Target, a DUF6894 family protein from Brevundimonas (possibly one domain of it): MASYHYAVTGIAPPTHLTVEAVDDRSANRDAVRFLAELLRDLAVSDCDGSGVRVEVRNAGGDLLGYAVASWSFSADMPDSDGRVPPAPELRR
Starting design, an antibody Fv made of VH and VL: VH: EVQLVQSGAEVKKPGESLKISCKGSGYTFTDYWIGWVRQMPGKGLEWMGVIYPYDSDTRYSPSFQGQVTISADKSISTAYLQWSSLKASDTAMYYCARILLYISSEGLLDGLDVWGKGTTVTVSS VL: QSVLTQPPSASGTPGQRVTISCSGSSSNIGYRYVYWYQQLPGTAPKLFIYRNNRRLSGVPDRFSGSKSGTSASLAISGLRSEDEADYYCAASQIITNHRVFGTGTKVTVL

A model of the two together, with the target as the first chain:
Amino acid sequence: MASYHYAVTGIAPPTHLTVEAVDDRSANRDAVRFLAELLRDLAVSDCDGSGVRVEVRNAGGDLLGYAVASWSFSADMPDSDGRVPPAPELRR
Amino acid sequence: EVQLVQSGAEVKKPGESLKISCKGSGYTFTDYWIGWVRQMPGKGLEWMGVIYPYDSDTRYSPSFQGQVTISADKSISTAYLQWSSLKASDTAMYYCARILLYISSEGLLDGLDVWGKGTTVTVSS
Amino acid sequence: QSVLTQPPSASGTPGQRVTISCSGSSSNIGYRYVYWYQQLPGTAPKLFIYRNNRRLSGVPDRFSGSKSGTSASLAISGLRSEDEADYYCAASQIITNHRVFGTGTKVTVL
Repeated sequence: MASYHYAVTGIAPPTHLTVEAVDDRSANRDAVRFLAELLRDLAVSDCDGSGVRVEVRNAGGDLLGYAVASWSFSADMPDSDGRVPPAPELRR
Repeated sequence: EVQLVQSGAEVKKPGESLKISCKGSGYTFTDYWIGWVRQMPGKGLEWMGVIYPYDSDTRYSPSFQGQVTISADKSISTAYLQWSSLKASDTAMYYCARILLYISSEGLLDGLDVWGKGTTVTVSS
Repeated sequence: QSVLTQPPSASGTPGQRVTISCSGSSSNIGYRYVYWYQQLPGTAPKLFIYRNNRRLSGVPDRFSGSKSGTSASLAISGLRSEDEADYYCAASQIITNHRVFGTGTKVTVL
């Protein structure tokens, strides 16, 4: 087992947690599972926003990747051509 | 063995300050959120707030915002709960507890898996 | 702040089944996992049940949890004198790391 750090952004307040996984692949897969749990929690929270991002770092602080979810509803949708914008990036 | 060791009982007068402690051992203290729980005499459990000792990210329940200070000193694996001016209504048992967050194919565990034994605070004139 | 509602007490004789309810809303029980804590007299609470119905290691299988809609339940079958304690349901908010506790149920063994 090794330690990994998830940094959660796109929500207020941002949060973070430490998790254990057997290897990097497992830590990355578990970040997707955690994102699913976050989305369930967001559904009943009084949170503004259109997306959330979970960044995965190993114990040395190296970024391994991220998982992201985004949503947009009629007040936020771009006008006209019906195209969906790309997944949101972490904003400052 | 994972433990949270809390400071001893306190007897205080209204208006006095107080800082009680919760020392973690047997695990990497900075990896886990520490929560504080109040239990007034004969009453239930009340959530006060949490701290992440790595960076001192601190979050208060609305009922306790501005009423107490939660802090940590990660160099000695210790979290603190502090009052600047005690009231008689602060008379209670105060617990610290570790939040275990565990993710697997079976889902999320997000519970208070280790508790301190509590610190009794008595505030009377 | 929101709170989960439990009956203040429940009682039974040794060997009986006792059930403790925990009532909430969609925002605290409906979309979230329910946890149960046991507090023996004069001691700190202990986590007993997690993820609605999973027992922590060492918890007897006569303790079972369930959730339906916005309510949860803890059942103690084969009640024993050592089960006399206060029981609290709880839900967690992942984003804030806050807990919402139930009002607590004192179980008495007659």

The site on the target combines a helical face (D30, R33, F34, E37, L38, R40, D41, L42), a strand (T15 to E20, with Y6 nearby) and loop residues I11, P13, P14 and V44. It is greasy around L17 and F34, and charged around E37, R40 and D41. VH covers the strand and part of the helix: W33, Y52 and D55 meet H16, R59 reaches P13 and P14, and the CDR-H3 residues L101, I103 and L108 pack against L17, D30, R33, F34 and E37. VL covers the rest of the helix, with R32 in a salt bridge to D41, Y33 on E37 and R40, and I94 and I95 along the helix. Numbers simply count along each chain. No laboratory measurement stands behind what follows: the structures are computed, and each effect is called from how a structure prediction model scores the interface. "The baseline" is the best-predicted design so far, beginning with the starting design.

The VH D57S + L108N + VL S27T variant of this binder is predicted to be a much weaker binder than the baseline, so none of the three is kept. In the baseline, L108 in CDR-H3 packs on E37, while D57 (CDR-H2) and S27 (CDR-L1) only graze the target. The model places none of the new side chains reliably. Polar asparagine may suit L108's packing role poorly, but the three replacements are not separated.

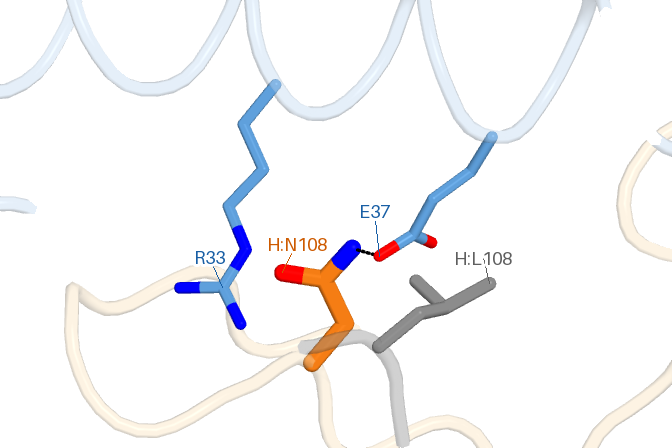
VH L108N beside target R33 and E37, with the old side chain gray, the new one orange and the target's residues blue. In every panel, a dashed line is a polar contact in that particular model; some don't hold up in repeat predictions, and the text doesn't count them.

What is modeled next is VH L100Y + VL Y31I + Q93E, and it appears to enhance binding to the target, so all three join the baseline. Y100 in CDR-H3 now comes near E20, where L100 had no steady contact. I31 in CDR-L1 keeps Y31's packing on V44 and adds R40. E93 in CDR-L3 stays at the edge of D41, as Q93 did. Elsewhere, R59 gains a hydrogen bond to T15 but loses its packing on P13. The gain belongs to the trio, since nothing here isolates one member.

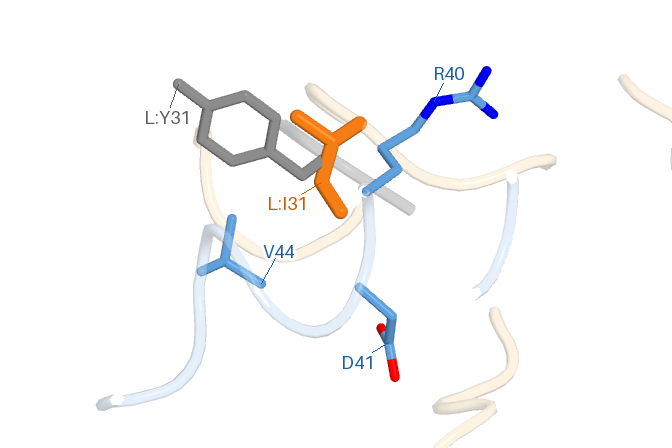
VL Y31I near target R40, D41 and V44.

If VL Y33R + S92L is introduced, the predicted verdict for binding is a large impairment, and the baseline stands. Y33 in CDR-L1 hydrogen-bonds to E37 and packs on it; S92 in CDR-L3 has no steady target contact. Neither new side chain is placed with confidence. Arginine could attract E37, but it lacks tyrosine's aromatic ring and hydroxyl, which may matter more here.

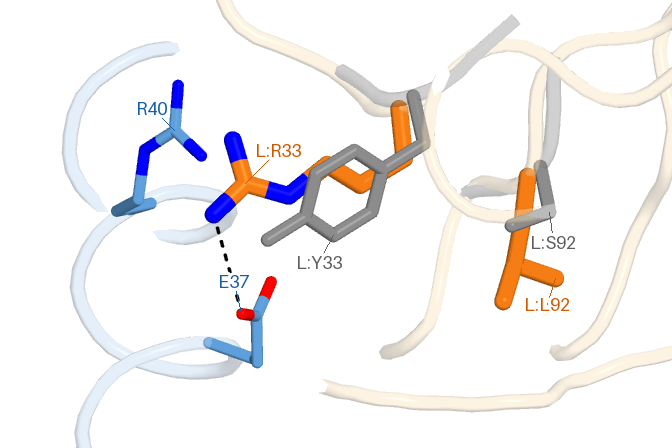
VL Y33R and S92L near target E37 and R40.

VH R59K + Y102L + VL Y33W probably impairs binding, and by a wide margin, so the baseline is unchanged. R59 in CDR-H2 holds the backbone of P14 and also T15, Y102 in CDR-H3 lies near M1, and Y33 sits on E37. All three replacements are modelled too uncertainly to read. Lysine keeps arginine's charge but offers fewer hydrogen-bonding groups, and tryptophan lacks tyrosine's hydroxyl; either could contribute.

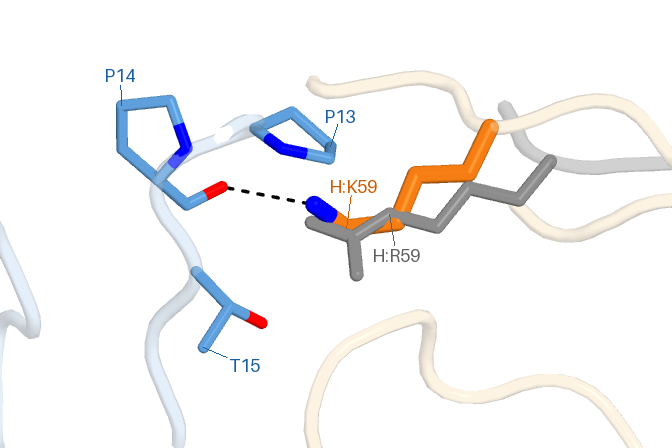
VH R59K near target P13, P14 and T15.

Grafting VL I31Y + I94L onto the baseline is predicted to leave its grip on the target about the same, and the baseline keeps both isoleucines. Y31 still packs on V44, adds A43, and touches R40 through a backbone hydrogen bond instead of packing. L94 in CDR-L3 keeps every contact of I94: F34, E37, L38 and D41, with the backbone bond to D41. Leucine and isoleucine are similar in size and greasiness, which fits the small effect.

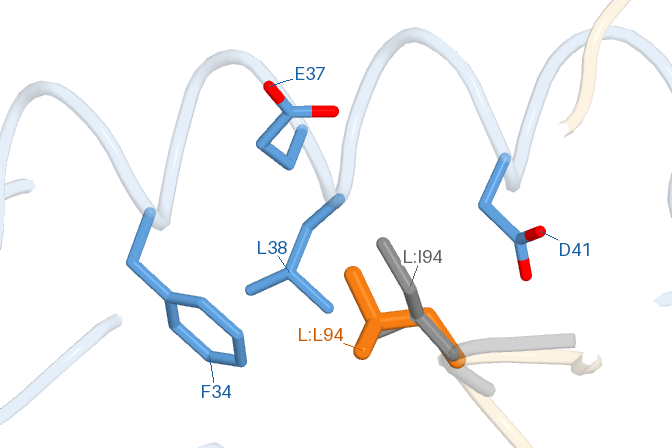
VL I94L against target F34, E37, L38 and D41.

Note: VH L108R + VL R32V is expected to weaken the complex with the target, so neither is adopted. L108 packs on E37, and R32 in CDR-L1 forms a salt bridge with D41. Both new side chains are poorly resolved in the model. Valine has no charge to offer D41, a likely part of the loss, though the share due to L108R is unknown.

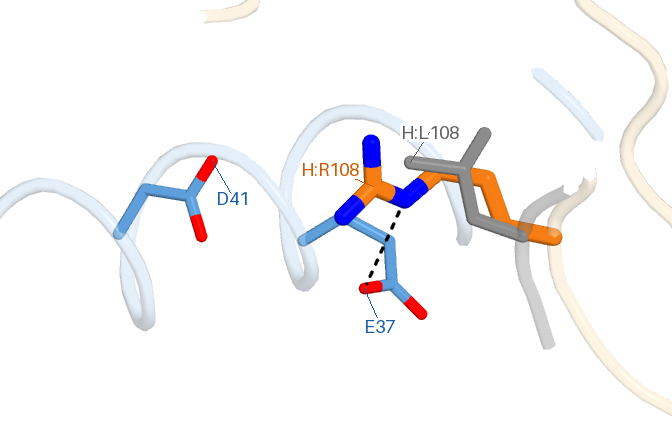
VH L108R near target E37 and D41.

The VH D55Y + VL I94F variant of this binder is a weaker binder than the baseline, by prediction, and is set aside. D55 in CDR-H2 hydrogen-bonds to H16; Y55 packs on H16 instead. F94 still packs on F34, E37 and L38 but loses D41, and neighboring I95 loses its backbone bond to D41 too. R59 also trades T15 for P13, and I103 leaves R33. Phenylalanine's extra bulk may fit poorly beside the helix, but the pair is not separated.

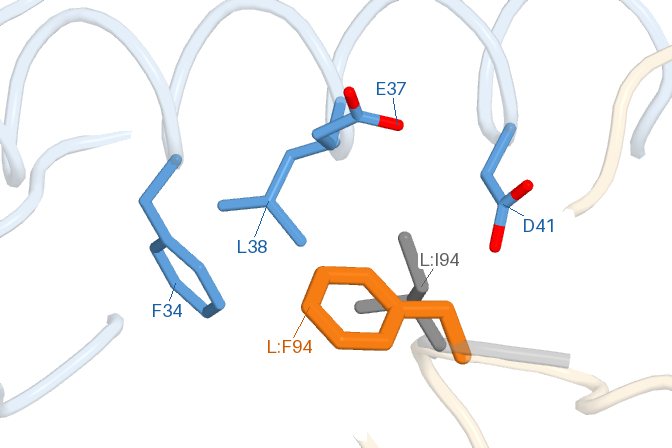
VL I94F against target F34, E37, L38 and D41.

What is modeled here is VH D31Y + R59T, and it appears to impair binding to the target, leaving the baseline in place. Y31 in CDR-H1 keeps what D31 has, a backbone hydrogen bond to T18 and packing on it. T59 merely brushes P13, losing R59's bonds to P14 and T15. The shorter side chain is thus the likelier culprit, though L108 gains F34 and VL Y33 stops packing on E37 at the same time.

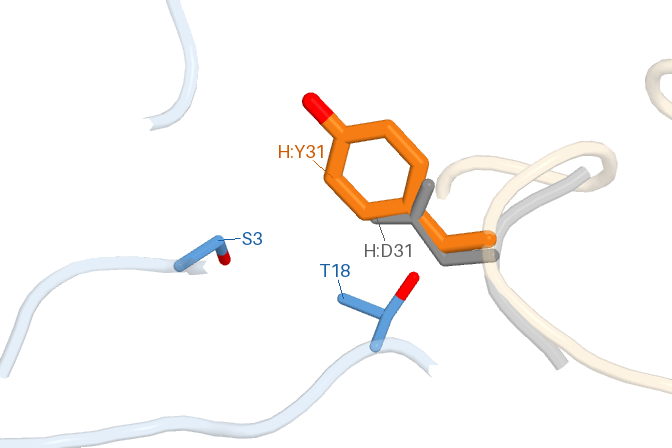
VH D31Y near target S3 and T18.

If VH R59Q + L108T + VL I31L is introduced, the predicted verdict for binding is a severe impairment, and the baseline holds. R59 bonds to P14 and T15, L108 packs on E37, and I31 packs on R40 and V44. None of the replacements settles into a trustworthy position. Glutamine is shorter than arginine and uncharged, and threonine is smaller and more polar than leucine, so either could cost contact.

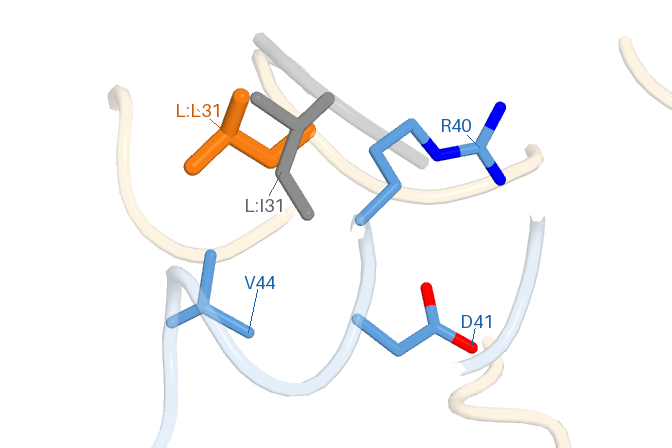
VL I31L near target R40, D41 and V44.

VH L101F + S105G + VL E93K probably makes little difference to binding, and the baseline is retained. In CDR-H3, F101 packs on L17 just as L101 does, and G105 stays as loosely near R33 as S105. K93 remains at the edge of D41 and also nears S45. R59 picks up P13 while VL S27 drops V44. A greasy side chain at 101 suits greasy L17 either way.

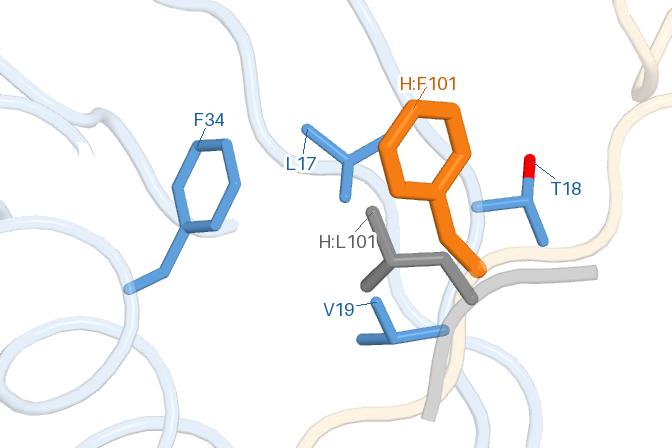
VH L101F near target L17, T18, V19 and F34.

Grafting VH S105G + D110F onto the baseline improves its predicted grip on the target, and both are carried forward. D110, late in CDR-H3, has no steady target contact, whereas F110 packs on L17. Y100 now hydrogen-bonds to E20, L101 adds V19, and R59 adds P13. D55's bond to H16, S27's packing on V44 and I31's packing on R40 disappear. An aromatic ring meeting L17 is a plausible source of the gain, although S105G came with it.

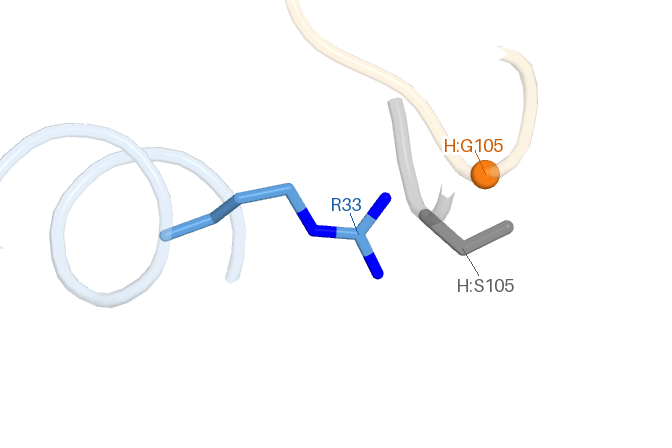
VH S105G near target R33.

Note: VH F110V is expected to weaken the complex with the target severely, so F110 stays. This replacement stands alone, so the effect is its own. F110 packs on L17; V110 has no steady target contact. Valine is also greasy, but smaller and without a ring, which suggests that size or aromaticity matters here, not greasiness alone.

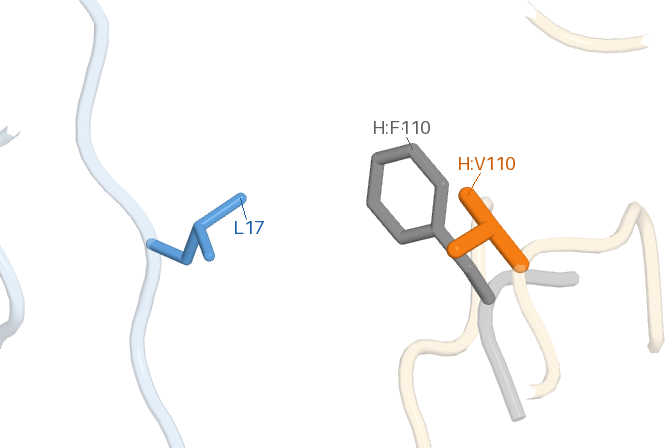
VH F110V near target L17.

The VH L109Y variant of this binder is a stronger binder than the baseline, by prediction, and Y109 is kept. The residue sits in CDR-H3 between L108 and F110, yet neither L109 nor Y109 has a steady target contact. The contacts therefore do not explain the gain. An effect within the binder itself is possible, but not shown.

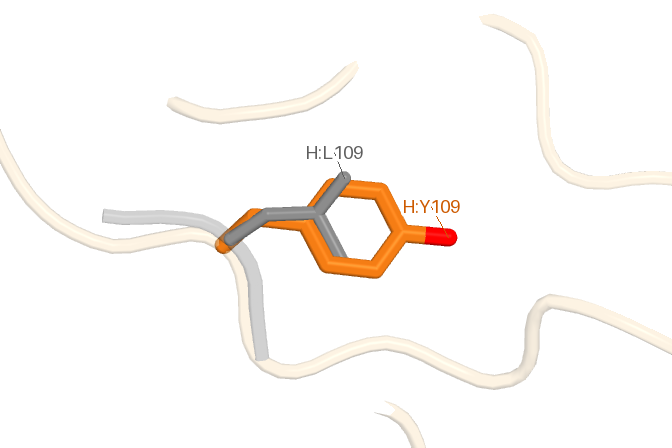
VH L109Y in its CDR-H3 surroundings, with no target residue close enough to draw.

What is modeled now is VH E106G alone, and it appears to impair binding to the target badly; E106 is retained. This CDR-H3 residue touches nothing on the target before or after. Its neighbors shift, however: I103 leaves Y6, L108 leaves F34, and R59 loses T15, while VL Y33 gains R40. Glycine is the most flexible residue, so a less settled loop is one possible reason.

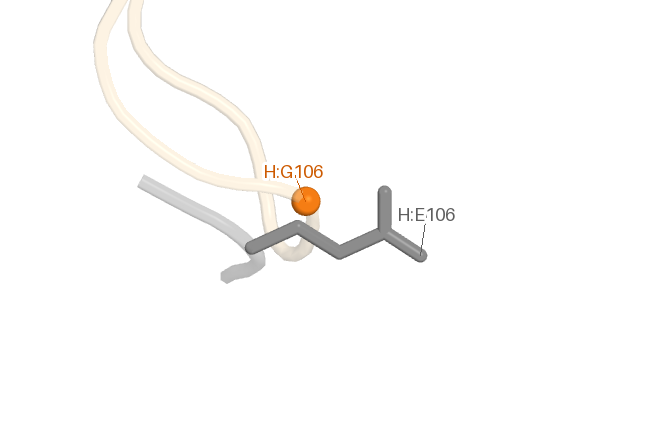
VH E106G in its CDR-H3 surroundings, away from the target.

If VH Y102L is introduced, the predicted verdict for binding is impairment, and Y102 remains in the baseline. Neither side chain has a steady target contact at this CDR-H3 position, so the contacts give no direct reason. Leucine does lack tyrosine's ring and hydroxyl, which may serve the binder's own structure.

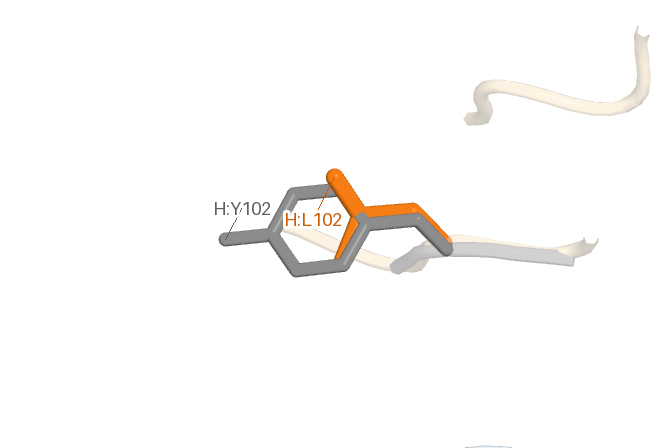
VH Y102L in its CDR-H3 surroundings, with no target residue in range.

VH E106G + VL G30R probably impairs binding, so the baseline is unchanged. E106 and G30, the latter in CDR-L1, both lack steady target contacts, and so do their replacements. The predicted loss is smaller than for E106G alone, but the contacts do not show why.

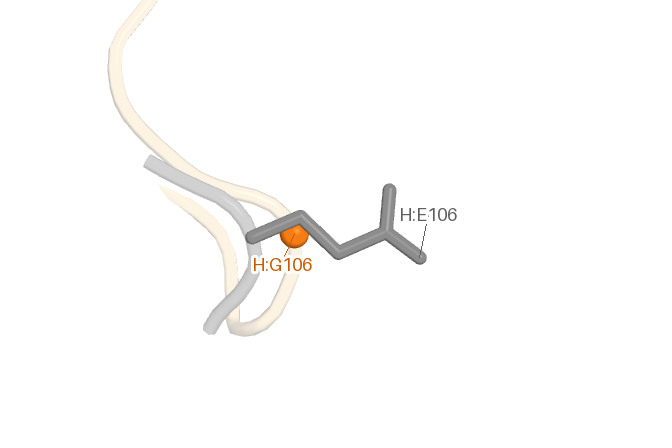
VH E106G, here paired with VL G30R, with no target residue nearby.

Grafting VH T30A + E106G onto the baseline loosens its predicted grip on the target, and neither is kept. T30 in CDR-H1 and E106 have no steady target contact, before or after. I103 again loses Y6 and R59 loses T15, while VL Y33 gains a hydrogen bond to R40 and packing on it. That gain does not offset the loss. As with G30R, the drop is milder than for E106G alone, for no visible reason.

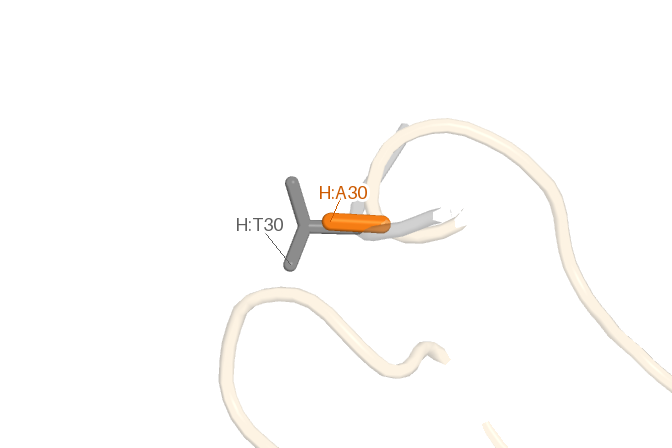
VH T30A in its CDR-H1 surroundings, with no target residue close by.

The best-predicted design overall is therefore the baseline carrying VH L100Y + S105G + L109Y + D110F and VL Y31I + Q93E; it is predicted to bind far better than the starting design, with moderate confidence in its interface: VH: EVQLVQSGAEVKKPGESLKISCKGSGYTFTDYWIGWVRQMPGKGLEWMGVIYPYDSDTRYSPSFQGQVTISADKSISTAYLQWSSLKASDTAMYYCARIYLYISGEGLYFGLDVWGKGTTVTVSS VL: QSVLTQPPSASGTPGQRVTISCSGSSSNIGIRYVYWYQQLPGTAPKLFIYRNNRRLSGVPDRFSGSKSGTSASLAISGLRSEDEADYYCAASEIITNHRVFGTGTKVTVL

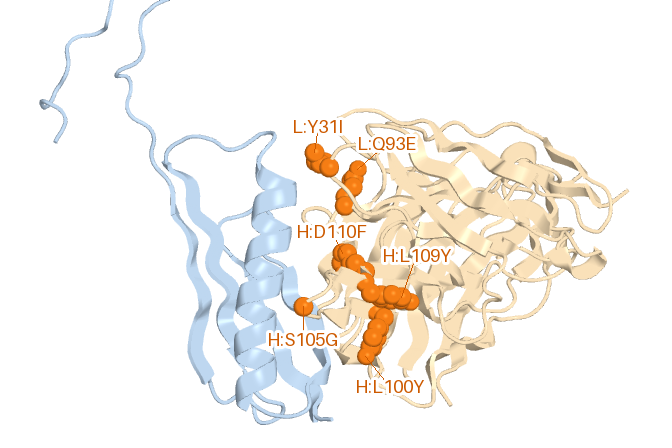
The whole final complex, target pale blue and binder pale orange, with the side chains that differ from the start as orange spheres.

For this target, the predictions favor a greasy, partly aromatic CDR-H3 over L17 and F34. VH 110 wants a large aromatic: phenylalanine arrived in a gain, and valine alone cost a great deal. VH 101 accepts leucine or phenylalanine. VH 108 seems to want leucine, since asparagine, arginine and threonine all sit in weaker designs, though never alone. Y102 and E106 deserve protection even without touching the target, because changing either one by itself hurts the prediction.

At the strand's edge, VH 59 favors arginine, long and able to hold P14 and T15; lysine, glutamine and threonine all appear in losing combinations. D55's bond to H16 looks dispensable, since it vanishes in a design that improves.

On the helix, VL 33 favors tyrosine against E37, and VL 32 a positive charge facing D41, with the caution that both were tested only in company. VL 94 takes isoleucine or leucine, while phenylalanine is suspect. VL 31 tolerates isoleucine or tyrosine, and VL 93 appears indifferent to charge. The changes to avoid are polar side chains at VH 108, shortened ones at VH 59 or 110, and glycine at VH 106.